User: I have a minibinder of 87 residues against a DUF1858 domain-containing protein from Methanosarcinales. How does it sit on the target?

Target: MPNNNKITGDMKIEEIVAMYPRSLSIFVRYDVGVDGCRCAPFSSLKEGAMIKGIDLDAILKDLNDLAARIDAKNLKRNEYEYTR

Starting design: HSMAEYIGMIEKFAGMLTAIVLSLLKRGLIDKAERVVNEASDDLKEELLQEAREAGSPAAEREVRKRVDATKAMPSGIVERHRAAHN

Predicted structure:
């Protein structure tokens, strides 16, 4: 059951990092998108996880948990000003 | 993690960061590139320093702090030079 799942396996790793810069450390820890292939961060998350044998659901959970935490913080800051 | 593992993770981080920053700058996304440099570097520093402290390794703390700060310098400079050239 998705719970604020903005990040999907179809997204490119570089797009995820551009959207959530703090996700870069997650990619380093999973060793996804960081190896000697210069195109690695420009592949989809699904492809990068498959190449490394990483459970896509596990990294998606970590990425979406991070995204939810960041979005919640930003929502309070920006939406609060907007709605007032 | 051993000292060598921290250094390896930081080097992988640096390579990935630089590639993404250059891609963003090529697409004219200068402010986003700057945000990526600052936020990703701060996050890595916070995470690795916490791990080094939990391991009780002052030597690892010093090395992580030094290397992560150094990792940020080059992509930050690239962003600043690109901004100056386009402003």
């Amino acid at each position: 059951m998705p719970n604020n799942n903005k990040i999907t396996g179809d997204m490119k790793i570089e797009e995820i990092v551009a959207m959530y810069p703090r996700s870069l450390s997650i990619f380093v820890r999973y060793d996804v998108g960081v190896d000697g292939c210069r195109c690695a961060p420009f592949s989809s998350l699904k492809e990068g996880a498959m190449i490394k044998g990483i459970d896509l659901d596990a990294i998606l959970k970590d990425l979406n948990d991070l995204a939810a935490r960041i979005d919640a913080k930003n929502l309070k800051r920006n939406e609060y000003e907007y709605t007032r | 993690h051993s000292m060598a593992e921290y250094i390896g993770m930081i080097e992988k981080f640096a390579g990935m960061l630089t590639a993404i920053v250059l891609s963003l700058l090529k697409r004219g996304l200068i402010d986003k590139a700057e945000r990526v440099v600052n936020e990703a570097s701060d996050d890595l520093k916070e995470e690795l320093l916490q791990e080094a402290r939990e391991a009780g390794s002052p030597a690892a703390e010093r090395e992580v702090r030094k290397r992560v700060d150094a990792t940020k310098a080059m992509p930050s400079g690239i962003v600043e030079r690109h901004r100056a050239a386009h402003n």

Model: It binds through two helices in the model. On helix 1, Met9, Phe13, Met16, Leu17, Ala19 and Ile20 cover a hydrophobic target surface that includes Val17, Leu24, Val28, Pro41 and Phe42. On helix 2, Val36, Glu39 and Ala40 surround target Pro21, and acidic residues further along pair with target Arg22 and Arg29. All structures and binding effects here are computed, not measured.

User: What does D43H do?

Model: Binder Asp43 forms a salt bridge with target Arg22 and a hydrogen bond with target Ser25. Predicted affinity is about unchanged, so the starting design remains the parent. Histidine keeps the hydrogen bond and packing but loses the bridge, while a new one from binder Arg27 to target Glu14 may compensate.

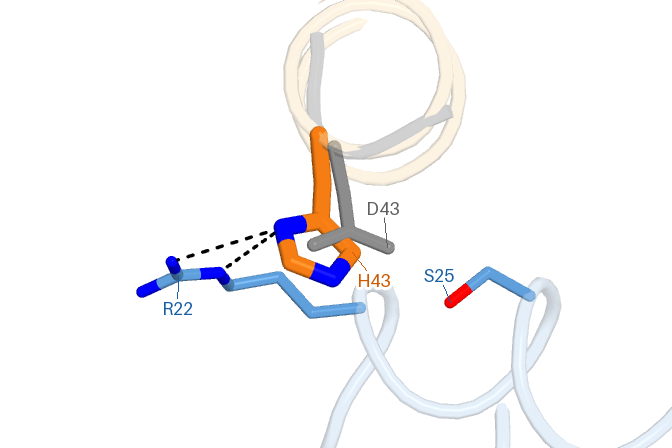
D43H beside target Arg22 and Ser25, with the old side chain gray, the new one orange and target residues blue. Throughout, dashed lines are the polar contacts of just the one model drawn; the discussion ignores those that don't recur across predictions.

User: And I20V/V36M/L44Q?

Model: Ile20 packs against target Glu14, Val17 and Pro41, Val36 meets target Pro21, and Leu44 grazes target Ser25. Predicted affinity decreases sharply. No reliable binding pose emerges, so the contacts cannot show which mutation is responsible.

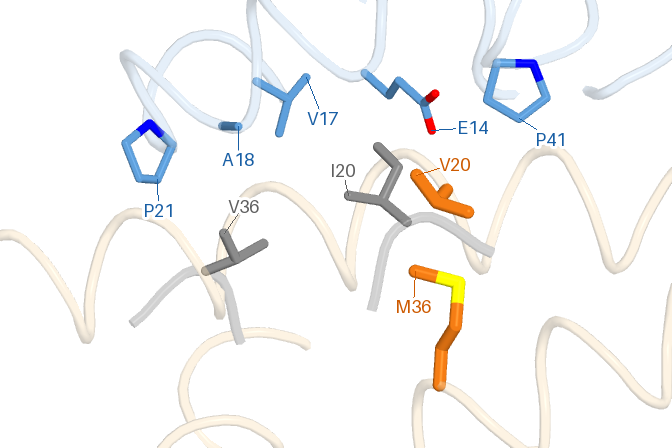
I20V and V36M with target Glu14, Val17, Ala18, Pro21 and Pro41.

User: How about K12I/L44R/E47I?

Model: Lys12 bridges to target Asp31 and lies against target Val34. Leu44 brushes target Ser25, while Glu47 hydrogen-bonds to that serine and pairs with target Arg29. This is a far poorer predicted binder, with an uncertain placement. Removing two charge pairs at once is a plausible cause.

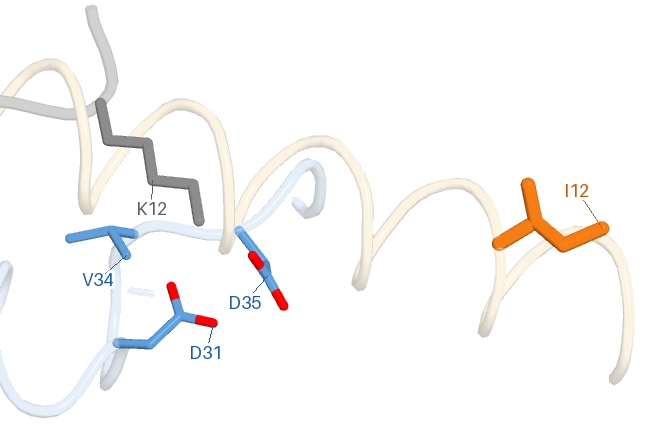
K12I, overlaid on the parent's pose, with target Asp31, Val34 and Asp35.

User: What happens with M9P/S23K/D43E?

Model: Met9 rests on target Val28, Ser23 hydrogen-bonds to target Glu14 and touches Phe42, and Asp43 holds target Arg22 and Ser25. Predicted affinity stays about level, and the parent stands. Lys23 makes a salt bridge with Glu14, and Glu43 keeps the one with Arg22. The added pair may offset the lost Ser25 bond and proline's scant contact with Val28.

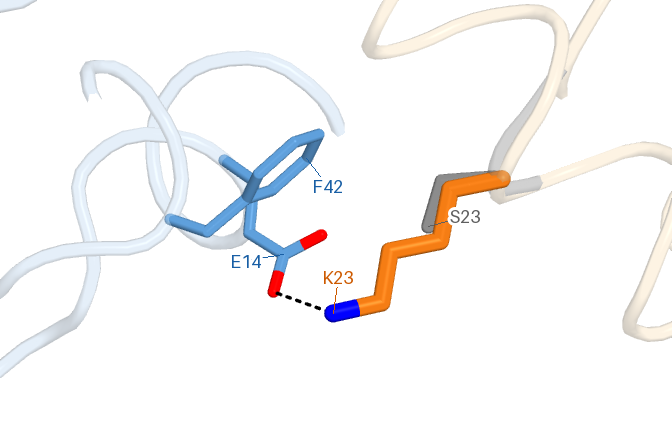
S23K with target Glu14 and Phe42.

User: And G15R alone?

Model: Gly15, on helix 1, has no steady contact with the target. Predicted affinity increases, and this becomes the parent. Arg15 only skims target Val34 and Asp35. Elsewhere, binder Arg27 gains a bridge to target Glu14, and Met9 slips off target Val28. Arginine suits a helix better than glycine and brings positive charge toward an acidic loop, and either could explain the gain.

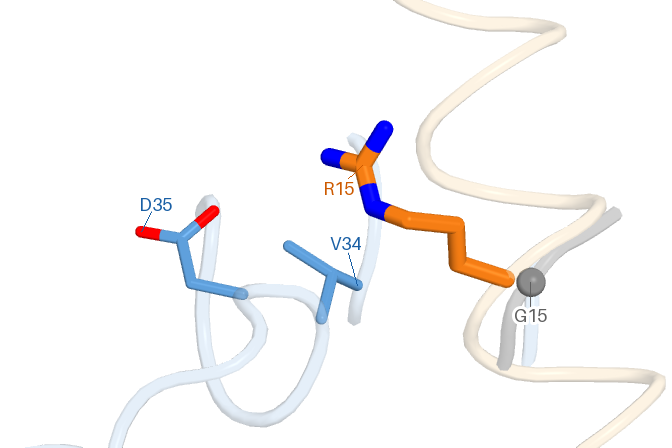
G15R with target Val34 and Asp35.

User: Next is K12E/R27Y/E39H.

Model: Lys12 pairs with target Asp31, Arg27 pairs with target Glu14, and Glu39 packs against target Pro21. The variant is predicted to bind much worse. Glu12 puts a negative charge beside Asp31, Tyr27 finds no lasting partner, and His39 hardly reaches the target. Ile20, Ser23 and Ala40 also lose some packing. Repulsion at position 12 probably contributes.

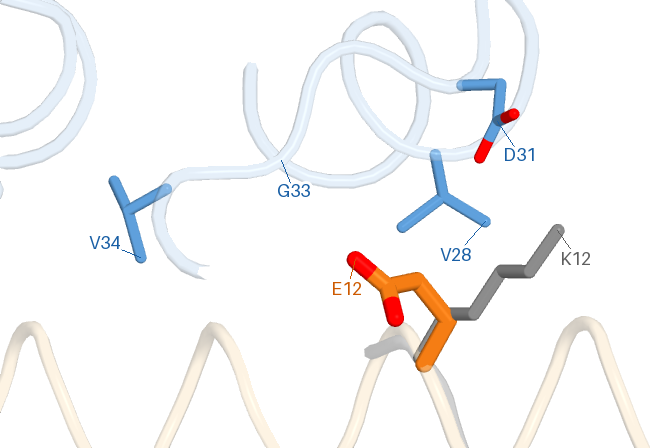
K12E with target Val28, Asp31, Gly33 and Val34.

User: What about M16A/D43N/L44F?

Model: Met16 lies across target Leu24, Phe27, Gly33, Val34 and Pro41. Asp43 engages target Arg22 and Ser25, and Leu44 just reaches that serine. The result is a better predicted binder, so all three carry forward. Ala16 keeps only Val34, but Phe44 packs against target Ser25 and Val28, and binder Met9 returns to Val28. Asn43 hydrogen-bonds to Ser25 and to Arg22, including its backbone, although the bridges from binder positions 43 and 46 disappear. The new ring and hydrogen bonds may outweigh the losses, but no single mutation can take the credit.

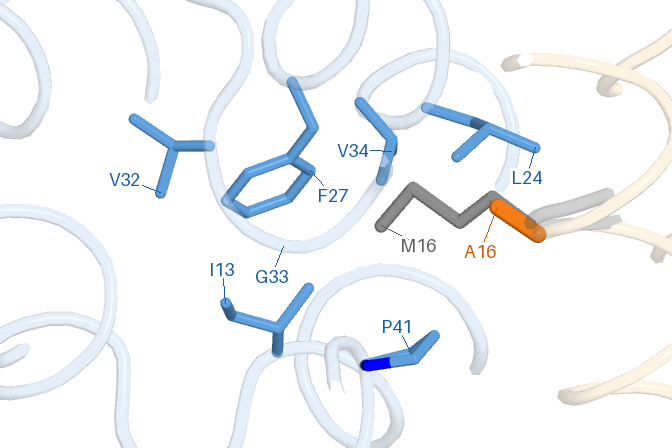
M16A with target Ile13, Leu24, Phe27, Val32, Gly33, Val34 and Pro41.

User: How does L17A/V36I/E39Y fare?

Model: Binder Leu17 packs against target Leu24, Val36 lightly touches target Val17, Ala18 and Pro21, and Glu39 sits on that proline. Predicted affinity is much lower. Ile36 and Tyr39 add packing around Pro21, but Ala17 scarcely reaches Leu24. Binder Ala40 loses both Pro21 and Leu24, and Ser23 loses its hydrogen bond to target Glu14. Contacts gained at the edge apparently cannot make up for a looser center.

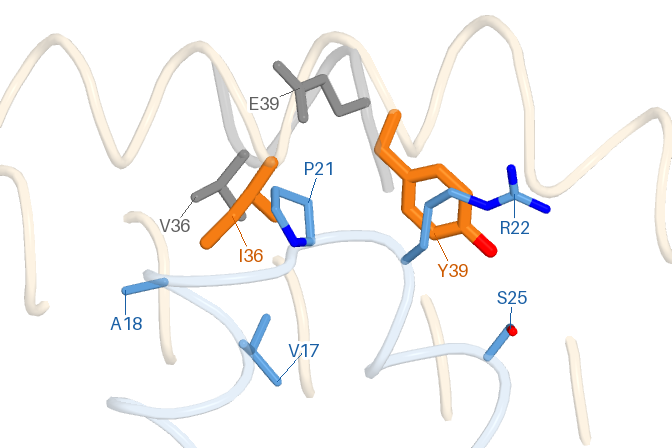
V36I and E39Y with target Val17, Ala18, Pro21, Arg22 and Ser25.

User: And I20V/A40M/E51R?

Model: Ile20 covers target Glu14, Val17 and Pro41, Ala40 nestles against target Pro21 and Leu24, and Glu51 pairs with target Arg29. Predicted affinity decreases steeply, and the model cannot place the binder reliably. Methionine may crowd the alanine's space, and Arg51 could repel Arg29.

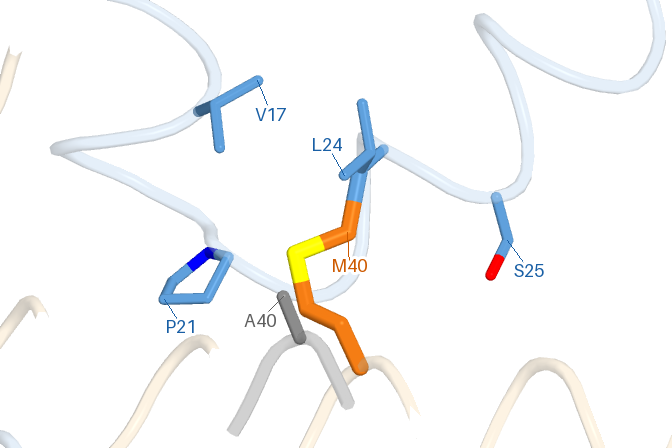
A40M with target Val17, Pro21, Leu24 and Ser25.

User: What does I20L/V36N/E47K give?

Model: Ile20 sits on the target's Val17 and Pro41 patch, Val36 grazes target Pro21, and Glu47 holds target Ser25 and Arg29. It gives a much poorer predicted binder with no trustworthy pose. Reversing the charge facing Arg29 is one suspect, and putting polar asparagine by a hydrophobic surface is another.

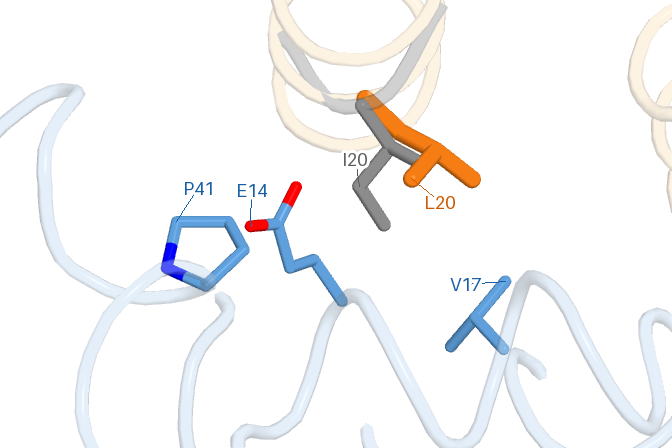
I20L, overlaid on the parent's pose, with target Glu14, Val17 and Pro41.

User: How about K12Y/A40V/E51D?

Model: Lys12 and Glu51 bridge to target Asp31 and Arg29 respectively, and Ala40 meets target Pro21 and Leu24. Predicted affinity is far lower, and the binder's position is unresolved. Tyrosine cannot form the salt bridge, valine may be too bulky, and aspartate may fall short, but these effects cannot be separated.

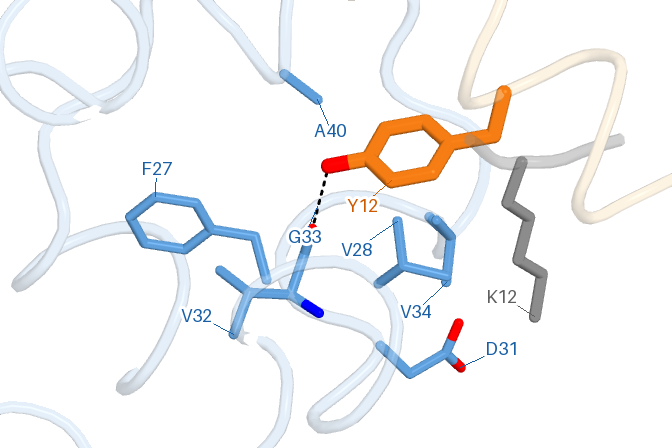
K12Y with target Phe27, Val28, Asp31, Val32, Gly33, Val34 and Ala40.

User: And M9E/I20L/E47N?

Model: Met9 currently touches target Val28 and Arg29, Ile20 covers target Glu14, Val17 and Pro41, and Glu47 binds target Ser25 and Arg29. This one is predicted to bind far worse. Glu9 keeps Val28, but Leu20 misses Pro41 and Asn47 merely brushes Ser25. Binder Glu51 lets go of Arg29 too, and Ala19 leaves target Phe42. Weakening both ends of the interface likely explains the drop.

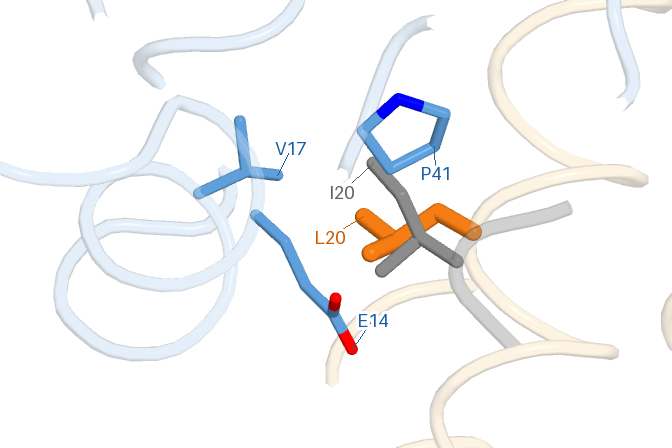
I20L with target Glu14, Val17 and Pro41.

User: What about M9A/A19V/L48E?

Model: Met9 contacts target Val28 and Arg29, Ala19 rests on target Phe42, and Leu48 skims Arg29. Predicted affinity hardly moves, so the parent is kept. Val19 reaches target Pro41 as well as Phe42, while Ala9 makes little contact, Glu48 makes none that lasts, and Glu51 loses its bridge. Small gains and losses may cancel.

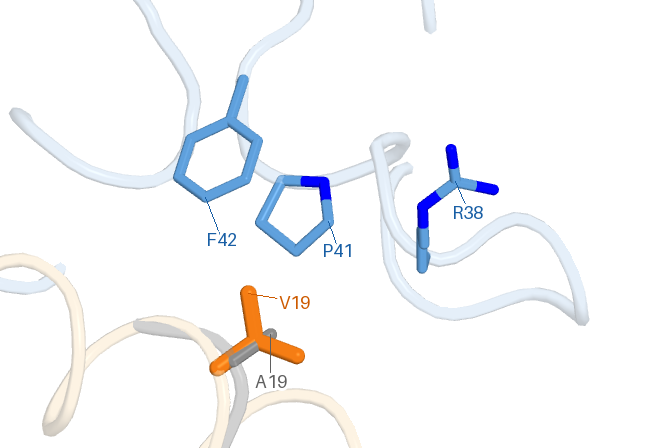
A19V with target Arg38, Pro41 and Phe42.

User: Next is F13L/R27L/E39D.

Model: Phe13 spans target Leu24 and Val28, Arg27 pairs with target Glu14, and Glu39 lies on target Pro21. Predicted affinity decreases greatly. Asp39 keeps its contact, but Leu13 reaches only Leu24 and Leu27 has no steady partner. Binder Met9 and Ile20 also lose packing, suggesting that helix 1 sits less snugly, perhaps for want of the aromatic ring.

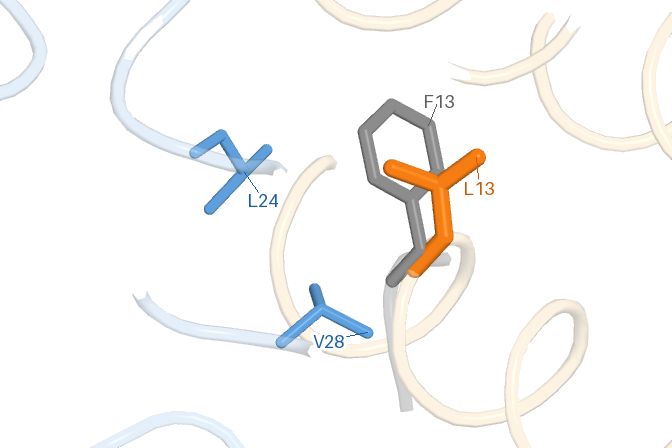
F13L with target Leu24 and Val28.

User: And I20K/E47S/L48Y?

Model: Ile20 packs against target Glu14, Val17 and Pro41, Glu47 binds target Ser25 and Arg29, and Leu48 grazes that arginine. The variant is a far poorer predicted binder, and its pose is uncertain. Lysine would bring charge onto a largely hydrophobic patch, and serine cannot replace a salt bridge.

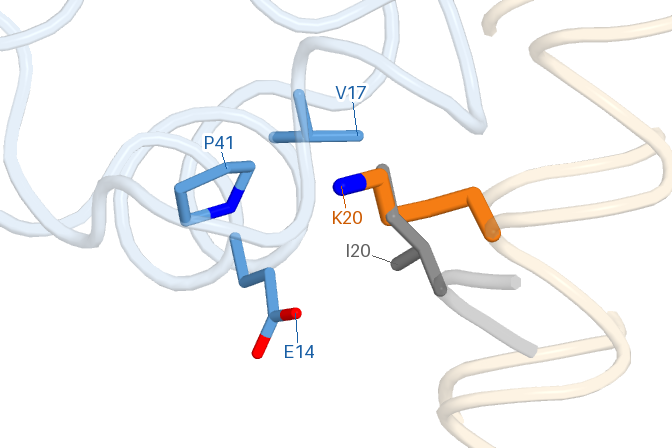
I20K with target Glu14, Val17 and Pro41.

User: How does K12L/A40L/N43F do?

Model: Lys12 pairs with target Asp31, Ala40 fits against target Pro21 and Leu24, and Asn43 hydrogen-bonds to target Arg22 and Ser25. Predicted affinity is drastically lower, with no dependable pose. These hydrophobic side chains cannot make the polar bonds, and Leu40 may not fit.

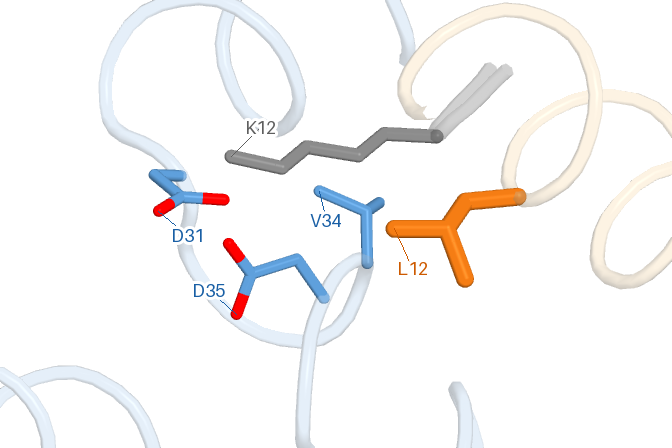
K12L with target Asp31, Val34 and Asp35.

User: What happens with E11R/T18L/S23H?

Model: Glu11 and Thr18 have no steady target contacts, while Ser23 hydrogen-bonds to target Glu14 and touches Phe42. The variant is predicted to bind better and becomes the parent. Arg11 and Leu18 still make no lasting contact, and His23 keeps only Phe42. Binder Lys12 gains a bridge to target Asp35, while Arg27 loses its own to Glu14. The contacts explain little, though extra positive charge near the acidic loop or a steadier helix might help.

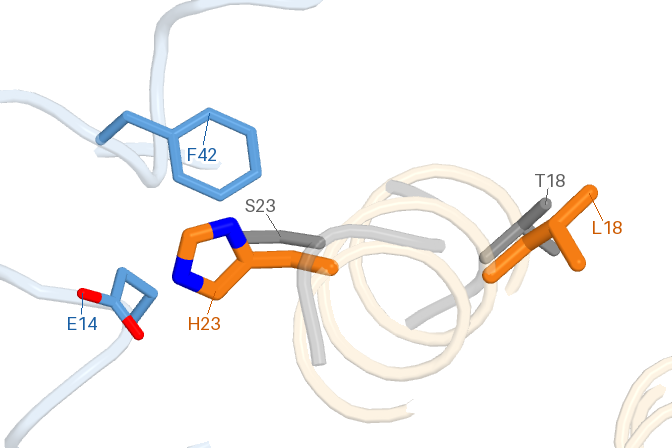
S23H and T18L with target Glu14 and Phe42.

User: And R15K?

Model: In this parent, Arg15 hydrogen-bonds to the backbone of target Gly36. Predicted affinity is essentially the same, and arginine stays. Lysine makes the same bond, so either long, positive side chain seems to serve.

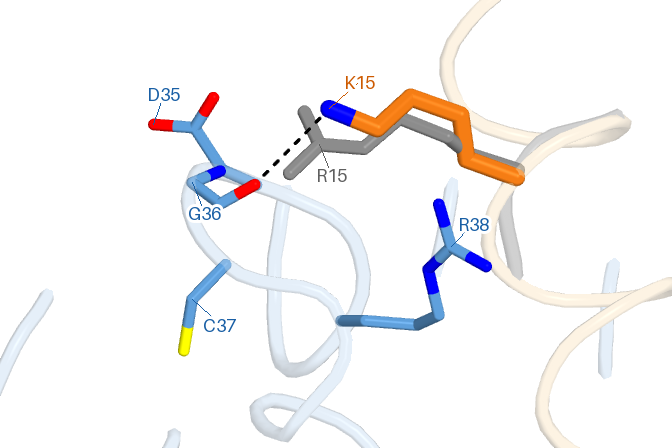
R15K with target Asp35, Gly36, Cys37 and Arg38.

User: What about H23R/E39I/N43D?

Model: His23 packs against target Phe42, Glu39 lies on target Pro21, and Asn43 bonds to target Arg22 and Ser25. Predicted affinity decreases sharply, and no clear pose remains. The starting design accommodates Asp43 and an earlier round tolerates Lys23, which casts some suspicion on Ile39, though the surroundings have since changed.

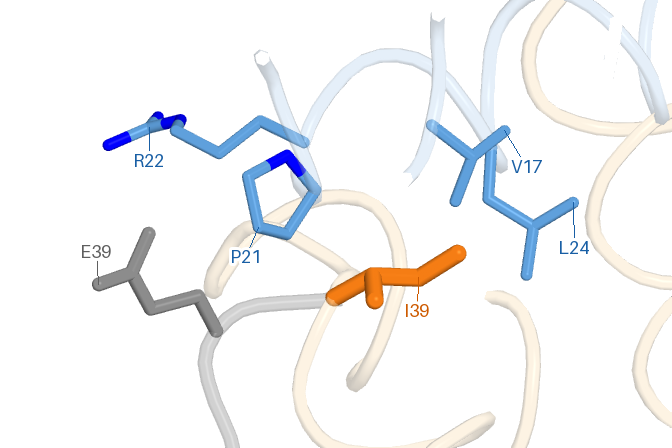
E39I, overlaid on the parent's pose, with target Val17, Pro21, Arg22 and Leu24.

User: Which design comes out best overall?

Model: The one combining G15R, M16A/D43N/L44F and E11R/T18L/S23H. Its predicted affinity is far higher than the starting design's, and its interface is confidently modelled.

Final design: HSMAEYIGMIRKFARALLAIVLHLLKRGLIDKAERVVNEASDNFKEELLQEAREAGSPAAEREVRKRVDATKAMPSGIVERHRAAHN

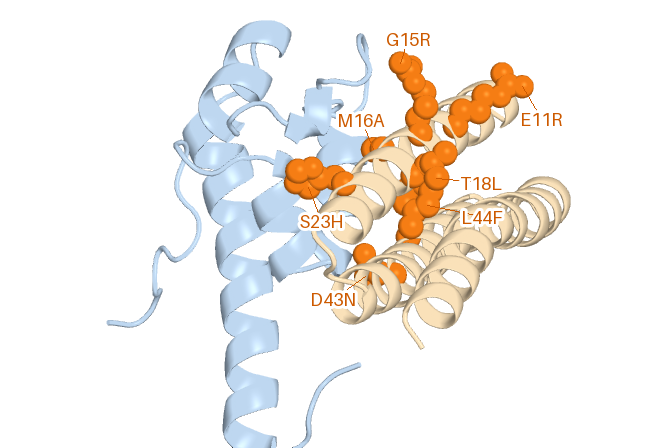
The final complex, with the target pale blue, the binder pale orange and side chains that differ from the start as orange spheres.

User: So what does this target want from a binder?

Model: The predictions favor a closely fitted hydrophobic center with matched polar edges, although most rounds combine mutations, so individual roles are inferred.

In the center, they favor binder Phe13 and Leu17 over target Leu24, Ile20 against target Val17 and Pro41, and small Ala40 against target Pro21 and Leu24, flanked by Val36 and Glu39. The best design also has Phe44 over target Ser25 and Val28, and only alanine at 16.

At the edges, they favor positive side chains toward the target's Asp31 to Gly36 loop, with lysine at binder position 12 and arginine or lysine at 15. Target Arg29 suits glutamate at 47, with less essential support from Glu51. Position 43 suits a polar residue facing target Arg22 and Ser25, and it need not be charged. Positions 9, 19 and 23 allow some variety.

They argue against enlarging Ala40, shrinking Phe13 or Leu17, replacing Ile20 even conservatively, altering Val36 or Glu39, and removing or reversing the charge at 12 or 47. Every variant containing one of those changes is predicted to bind much worse.